# A minibinder against an Immunity protein 35 domain

The starting design was an 89-residue minibinder that laid its strands and an N-terminal loop against a loop-rich surface of the target, an Immunity protein 35 domain-containing protein from Alphaproteobacteria. All structures and effects on binding described here were predicted by computer, and none was measured.

Target sequence: MNEETATAAFTAFLVRKQTALGEELGRVPIPAERLSAGWAFYYQSSAYLETGNFGDQLVGLGPAVIKDDGTVIEGGSLDRQPEKLLSREG

Starting design: GPPAVLRAVAQEVDEDGTEWIYGARQPKDGDELAVEALRRLADSRWIAYRAERPPELTDEELTATLVDEDGNRIEVTIPREALASVLAQ

Modelled complex:
């Protein structure tokens, strides 16, 4: 899966996640990380990304991994190595 | 299930100069208060610590034992007033 397709899948995940949370989310502006068989993305509250205000920051978020087969894996804050998320089933 | 998502409620710099962020969430009615701590690494990454047991909340403060992915434990104390944004919601 190329980066453009992975980015589209991540964007769709982000829309689902922000709907579930009731809060607008945005992509952390760092390059997508290429894994052995997928892509890793990071995200945060849009308010925090725009303002930097401490009180807008969310805690507990981790990498979102788009596997090359199209599976989306949501990591948490303890998932420091997104490569390890590739073994999870979505 | 999906990981819990929390609000940042407090931050501090300890005696060694290490930055900490604390998140908390009052889940929906009947659910226990969730708490997490983030410790800043020198490379600007974070190590997360999560509660294995419900935190204790008194009129003065929240206390909890938090554990990282490697089993390292910390004891945290958060003044009750720092939780106003999550307890009043």
């Amino acid at each position: 899966m190329n980066e453009e397709t992975a980015t589209a899948a991540f964007t769709a995940f982000l829309v689902r996640k922000q709907t579930a949370l009731g809060e607008e989310l945005g992509r952390v502006p760092i390059p997508a990380e290429r894994l052995s068989a997928g892509w890793a993305f990071y995200y945060q509250s849009s308010a925090y990304l725009e303002t930097g205000n401490f009180g807008d920051q969310l805690v507990g978020l981790g990498p979102a991994v788009i596997k090359d087969d199209g599976t989306v894996i949501e990591g948490g804050s303890l998932d420091r190595q997104p490569e390890k998320l590739l073994s999870r089933e979505g | 299930g999906p990981p819990a998502v929390l609000r940042a409620v407090a931050q501090e710099v300890d005696e060694d100069g290490t930055e900490w962020i604390y998140g908390a969430r009052q889940p929906k009615d009947g659910d226990e208060l969730a708490v997490e701590a983030l410790r800043r690494l020198a490379d600007s990454r974070w190590i997360a610590y999560r509660a294995e047991r419900p935190p204790e909340l008194t009129d003065e403060e929240l206390t909890a034992t938090l554990v990282d992915e490697d089993g390292n434990r910390i004891e945290v104390t958060i003044p009750r007033e720092a939780l106003a944004s999550v307890l009043a919601q």

Binder Leu6 and Ala8 formed backbone hydrogen bonds with target Val59 and Gln57, respectively. Beside them, binder Val5 sat among target leucines and binder Arg7 paired with target Glu23. Other parts of the binder covered target Phe54 and the target loop carrying Ser77, Leu78 and Arg80. Each mutant was built from and compared with the incumbent, the best design up to that point.

## Leu6→Gly/Gln11→Arg/Arg50→Leu

Before these substitutions, binder Leu6 lay against target Val59, Gln11 rested on target Phe54, and Arg50 hydrogen-bonded to target Ser77 while touching target Leu78. The mutant ranked far lower than the starting design. It could not be placed reliably on the target, so its contacts were unknown. Glycine may have loosened the backbone pairing, and leucine has no polar side chain to offer Ser77.

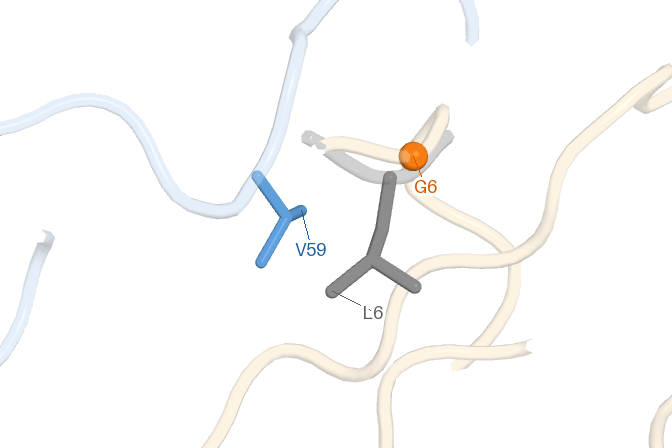
Binder Leu6→Gly beside target Val59, with the old side chain in gray, the new residue in orange and the target in blue. Each close-up shows one of several predicted models, with close polar atoms joined by dashes; the text goes by what most predictions agree on, which may be fewer bonds.

## Ala8→Tyr/Ile21→Thr/Glu69→Asn

The small binder Ala8 fitted against target Phe54 and Gln57, Ile21 shared the Phe54 ring, and Glu69 touched target Leu78. With all three replaced, computed binding went down sharply, and no dependable complex emerged. Tyrosine was possibly too bulky for a site so close to the target backbone, although its effect was not isolated.

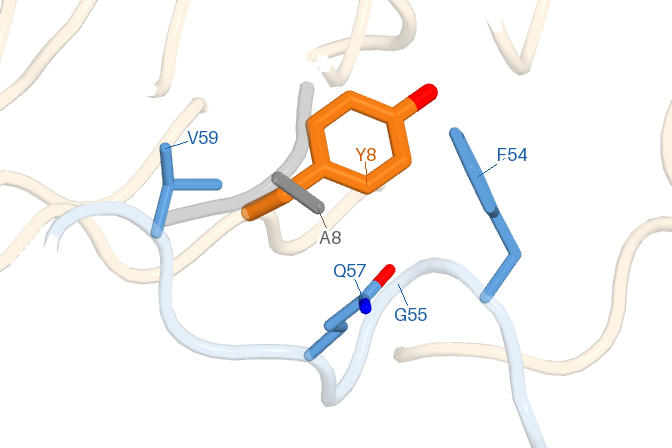
Binder Ala8→Tyr with target Phe54, Gly55, Gln57 and Val59.

## Val5→Leu/Arg7→Lys/Arg50→Leu

Binder Val5 nestled among target Leu21, Leu58 and Leu61, Arg7 formed the salt bridge to target Glu23, and Arg50 met target Ser77 and Leu78. This mutant underperformed badly in silico, and its placement was uncertain. The first two substitutions preserved chemical character but altered shape and reach. Arg50→Leu had now appeared in two large losses, which made it a suspect without proving it responsible.

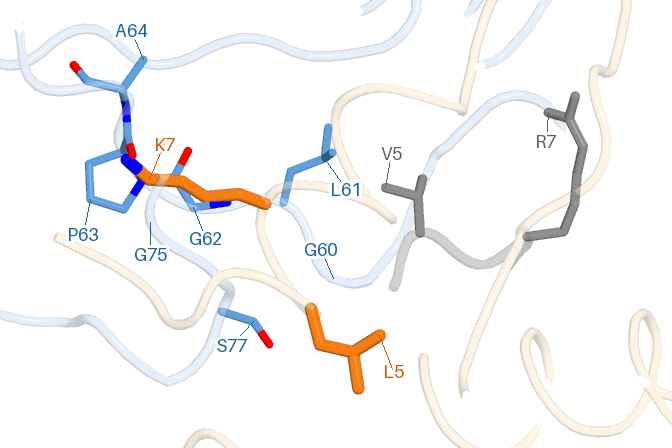
Binder Arg7→Lys and Val5→Leu, overlaid on the incumbent's pose, with target residues including Gly60, Leu61 and Ser77.

## Ala10→Lys/Gln11→Arg

Two long, basic side chains entered the binder's first strand, where Ala10 grazed target Phe54 and Gln11 rested on it. The mutant ranked higher and became the incumbent. Lys10 still only grazed the ring, while Arg11 kept the fuller contact. Arginine can lie favorably on an aromatic face, but the contacts did not reveal which substitution helped. The result also suggested that Arg11 had not driven the first mutant's loss.

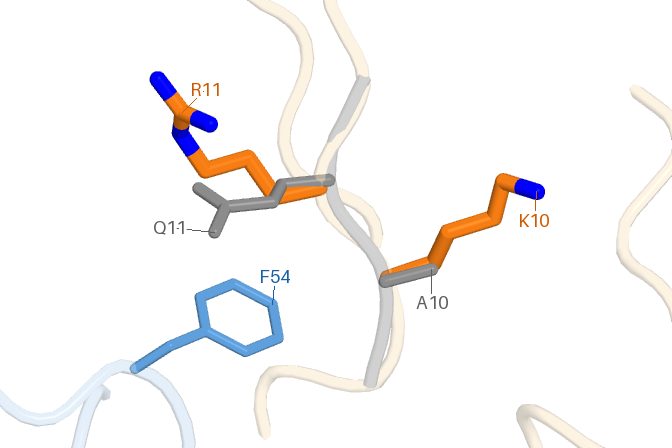
Binder Gln11→Arg and Ala10→Lys near target Phe54.

## Val5→Met/Ala8→Ile/Lys10→Phe

Bulky hydrophobic residues replaced binder Val5 in the target's leucine cluster, Ala8 against target Phe54 and Gln57, and Lys10 at the edge of the same ring. The combination was expected to hurt severely, and it yielded no trustworthy pose. Crowding at positions 5 and 8, which flank the backbone pairing, was a plausible cause.

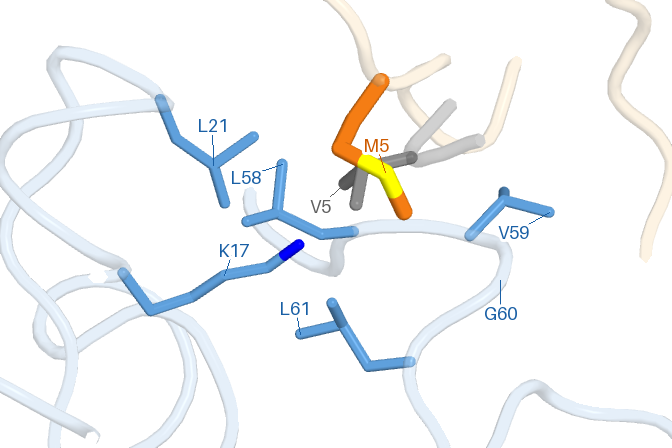
Binder Val5→Met with target residues including Leu21, Leu58 and Leu61.

## Leu6→Met/Ala48→His

Binder Leu6 met target Val59 through both packing and a backbone hydrogen bond, and Ala48 sat against target Ser77. Computed binding fell steeply, leaving the binder without a well-defined position. A histidine ring may not have fitted where a methyl group had been, though methionine could also have contributed.

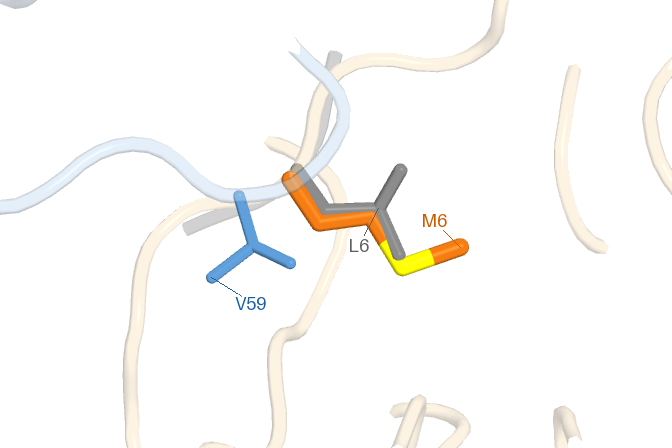
Binder Leu6→Met beside target Val59.

## Val5→Ile/Arg11→Gln/Asp68→Asn

This mutant enlarged binder Val5 among the target leucines, reverted Arg11 on target Phe54, and neutralized Asp68, which brushed target Leu78. It ranked far below the incumbent. Ile5 reached the same leucines and Gln11 still met Phe54, but Asn68 had no stable partner, and binder Ile47 lost target Arg80. These modest changes did not fully explain so large a drop, although the reversion may have undone the earlier gain.

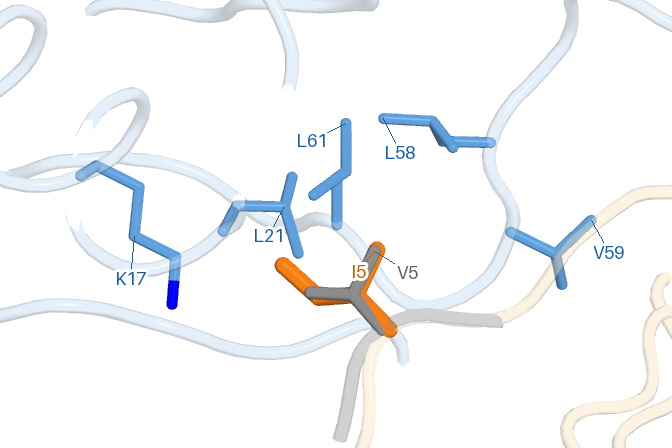
Binder Val5→Ile with target Lys17, Leu21, Leu58, Val59 and Leu61.

## Pro3→Asn/Ile21→Trp

Binder Pro3 lay on target Glu74 and Gly76, and Ile21 on target Phe54. The pair of substitutions underperformed by a wide margin in silico, with no reliable arrangement of the two chains. Losing proline may have made the N-terminal loop more flexible, or tryptophan may have crowded Phe54.

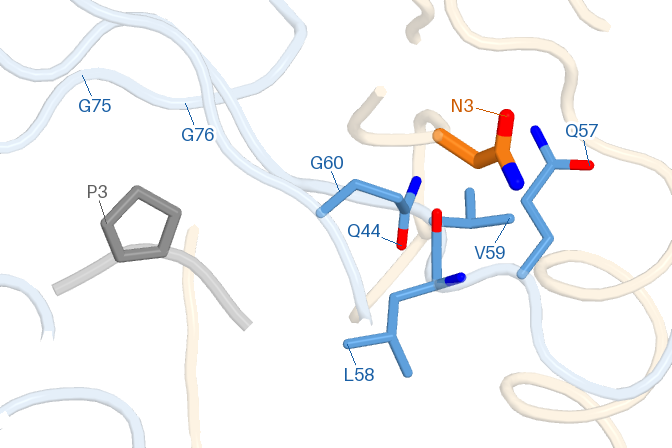
Binder Pro3→Asn, overlaid on the incumbent's pose, with target residues including Val59, Gly75 and Gly76.

## Ile21→Val/Ala42→Gly/Ser44→Asn

Of these binder residues, only Ile21 had a lasting contact, with target Phe54. The mutant outperformed the incumbent in silico, and all three substitutions were carried forward. Val21 now touched target Gln57, Asn44 reached target Val28 and Ile30, and Gly42 stayed off the interface. Binder Asp70 also gained a salt bridge to target Arg80. The wider footprint probably helped, but no single substitution could be credited.

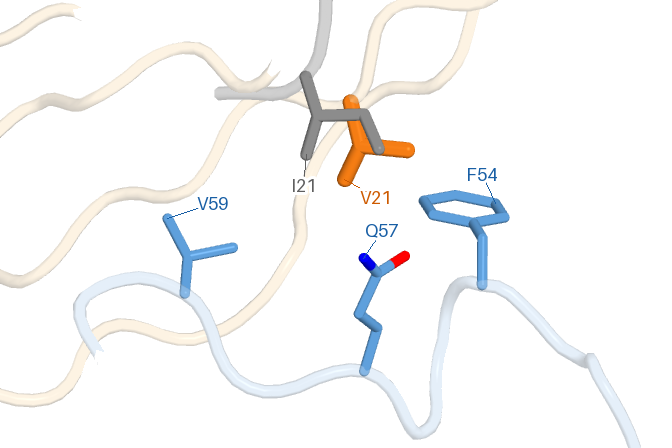
Binder Ile21→Val with target Phe54, Gln57 and Val59.

## Gln26→Pro/Glu56→Val

Gln26 and Glu56 occupied binder loops and made no consistent contact with the target. Computed binding was essentially unchanged, so the incumbent stayed. Neither Pro26 nor Val56 engaged the target, which fitted the neutral result.

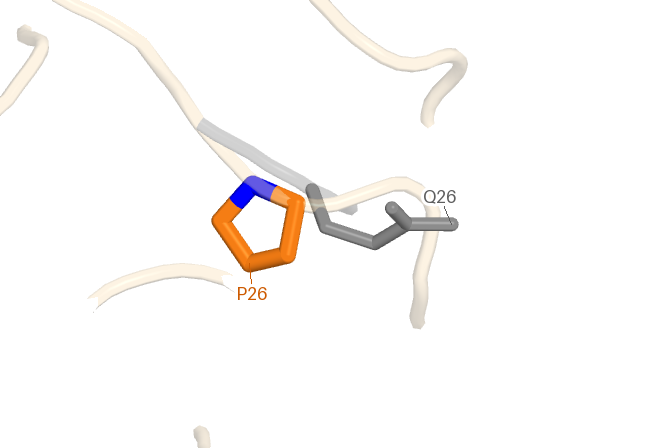
Binder Gln26→Pro, with no target residue near enough to be drawn.

## Gln26→Pro/Asp43→Pro/Asp68→Met

Prolines replaced binder loop residues Gln26 and Asp43, both clear of the target, and methionine replaced Asp68 at the fringe of target Leu78. The mutant ranked higher and took over as incumbent. Neither proline made a steady contact, Met68 lightly touched target Leu78 and Arg80, and binder Asp70 lost its salt bridge to Arg80. The contacts thus offered little explanation. Pro43 may have stiffened the loop carrying Asn44, or methionine may have suited Leu78 better than a carboxylate. Pro26, already seen in a neutral mutant, seemed a less likely cause.

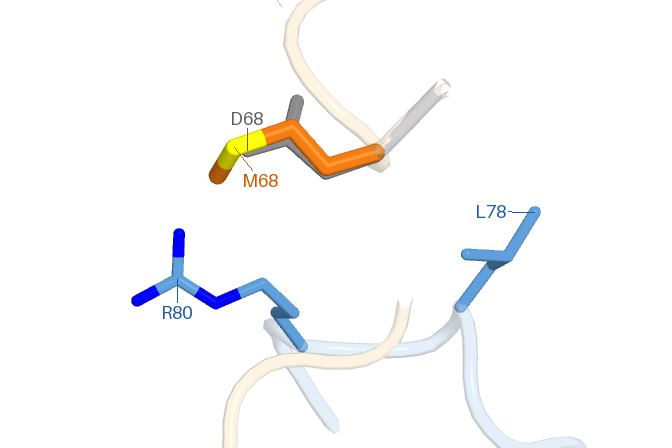
Binder Asp68→Met beside target Leu78 and Arg80.

## Ala8→Glu/Val9→Met/Trp46→Phe

In the incumbent, binder Ala8 and Trp46 both pressed against target Gln57. Ala8 also met target Phe54, which binder Val9 only skimmed. Replacing the three sent computed binding far down and left no credible pose. Glutamate may have forced both bulk and charge into a tight site, while the smaller ring at position 46 may have covered Gln57 less well.

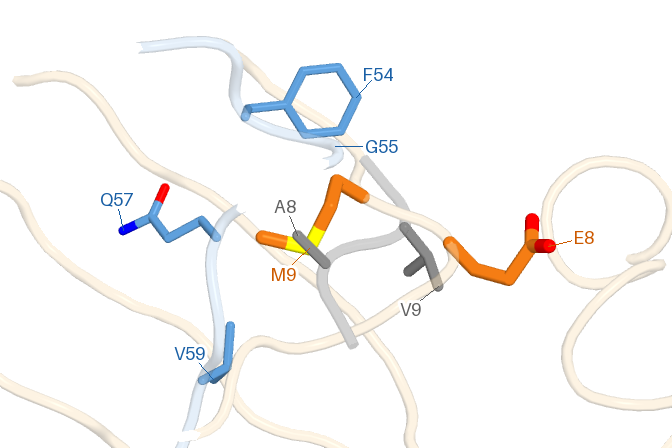
Binder Ala8→Glu and Val9→Met, overlaid on the incumbent's pose, with target Phe54, Gly55, Gln57 and Val59.

## Leu6→Trp/Arg40→Tyr/Val67→Ile

Binder Leu6 paired with target Val59, whereas Arg40 and Val67 made only glancing contact with target Tyr48 and Leu78, respectively. The mutant ranked much lower. Trp6 kept both the hydrogen bond and the packing, but Tyr40 and Ile67 had no steady partners. Binder Ala8 and Trp46 lost their packing against target Gln57, and binder Glu69 lost target Arg80, although binder Ala48 gained a backbone hydrogen bond to that arginine. The larger side chains may have shifted how the whole binder sat.

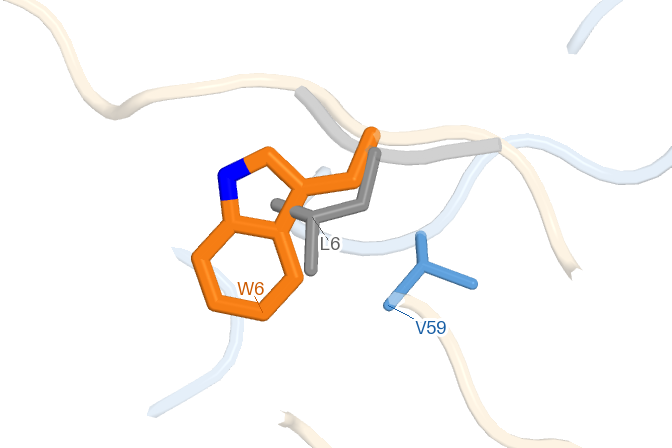
Binder Leu6→Trp beside target Val59.

## Pro3→Ile/Ala8→Leu/Arg40→Ile

Branched hydrophobic residues replaced binder Pro3 on target Glu74 and Gly76, Ala8 on target Phe54 and Gln57, and Arg40 near target Tyr48. Together they were expected to hurt greatly. Ile3 added target Gly75, binder Ile40, Glu19 and Val21 gathered on target Phe54, and binder Leu38 reached target Gln57. However, Leu8 merely brushed target Phe54 and Gly55 and lacked the backbone bond to Gln57. Binder Val5 lost target Leu61, Val21 lost target Gln57, and the Arg7 salt bridge broke. Extra packing apparently could not make up for an unseated first strand.

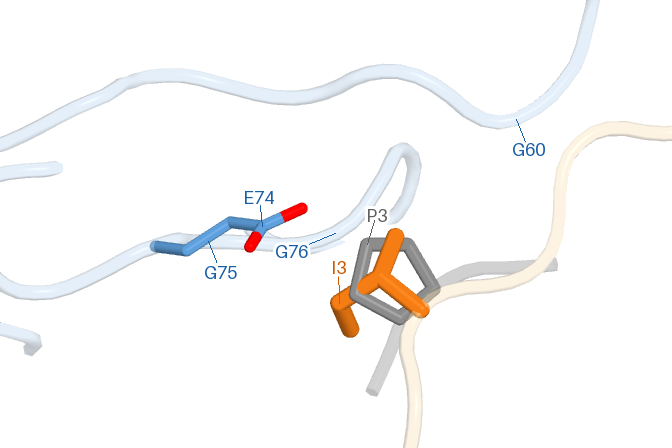
Binder Pro3→Ile with target Gly60, Glu74, Gly75 and Gly76.

## Pro3→Ala/Leu6→Glu/Arg7→Glu

These substitutions all fell in the binder's N-terminal segment, where Pro3 met target Glu74 and Gly76, Leu6 met target Val59, and Arg7 met target Glu23. In silico the mutant underperformed heavily, and its binding mode was unresolved. In the original pose, Glu7 would probably have repelled Glu23, and Glu6 would have set a charge against a hydrophobic side chain.

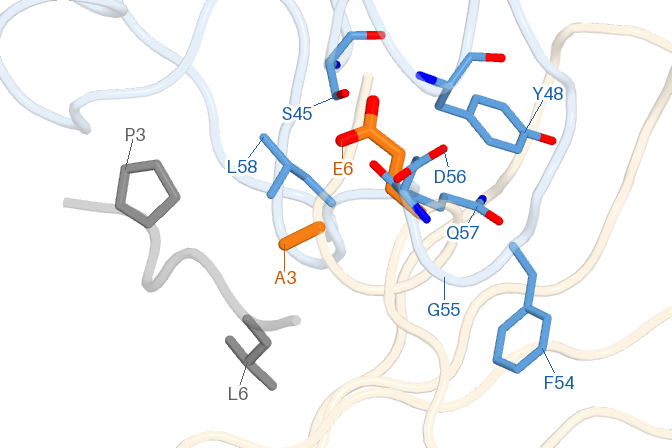
Binder Pro3→Ala and Leu6→Glu, overlaid on the incumbent's pose, with target residues including Tyr48, Phe54 and Gln57.

## Pro3→Asn/Arg11→Lys/Glu36→His

Binder Pro3 rested on target Glu74 and Gly76, and Arg11 on target Phe54. Binder Glu36 touched target Val59 and hydrogen-bonded to target Ser77 and the Gly60 backbone. Computed binding went down a long way. Asn3 hydrogen-bonded to the backbones of Glu74 and Gly76, and Lys11 stayed on Phe54, but His36 kept only the Val59 contact, and binder Trp46 left target Gln57. Losing the glutamate's hydrogen bonds was a likely contributor, though Pro3→Asn had also featured in an earlier large loss.

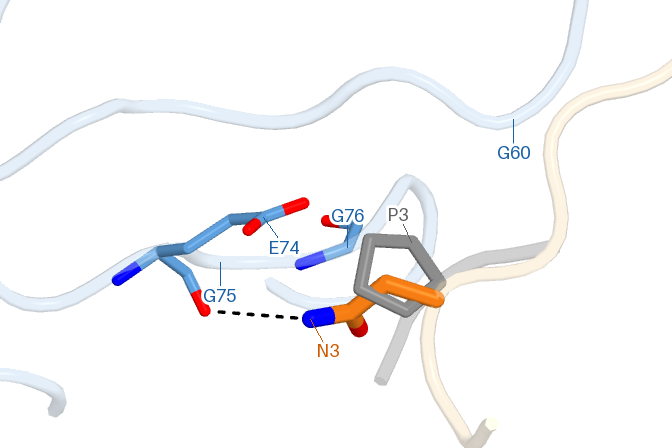
Binder Pro3→Asn with target Gly60, Glu74, Gly75 and Gly76.

## The final design and what the target favors

The best design carried Ala10→Lys/Gln11→Arg/Ile21→Val/Gln26→Pro/Ala42→Gly/Asp43→Pro/Ser44→Asn/Asp68→Met. It ranked far higher than the start, and its interface was predicted with confidence.

Final design: GPPAVLRAVKREVDEDGTEWVYGARPPKDGDELAVEALRRLGPNRWIAYRAERPPELTDEELTATLVMEDGNRIEVTIPREALASVLAQ

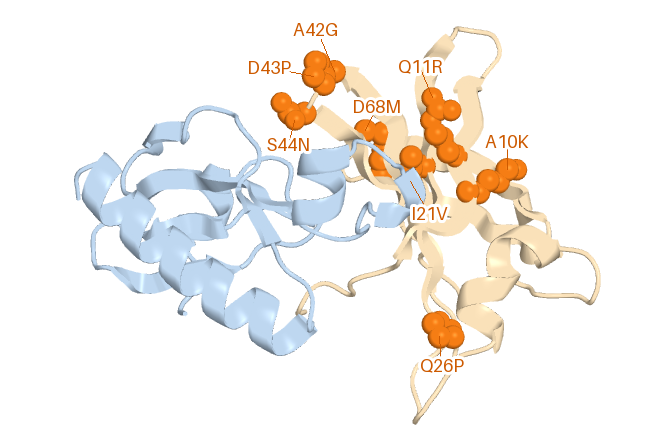
The final complex, with the target in pale blue, the binder in pale orange and side chains that differ from the start as orange spheres.

The predictions favored keeping the binder's N-terminal segment intact: proline at 3, a compact valine at 5 for the target's leucines, leucine at 6 and a small alanine at 8 for backbone pairing with target Val59 and Gln57, and arginine at 7 for target Glu23. They also favored retaining a carboxylate at 36 for target Gly60 and Ser77, a large aromatic at 46 for target Gln57, and a small residue at 48 and arginine at 50 along target Ser77 and Leu78.

Predicted gains came around this core, in combinations that included basic residues at binder positions 10 and 11 near target Phe54, valine at 21 on target Gln57, asparagine at 44 against target Val28, Pro29 and Ile30, and proline at 43 with methionine at 68. Because substitutions always came in groups, each preference remained an inference. The patterns to avoid were added bulk at binder positions 5 and 8, acidic residues at 6 and 7, and new packing gained at the cost of the backbone pairing.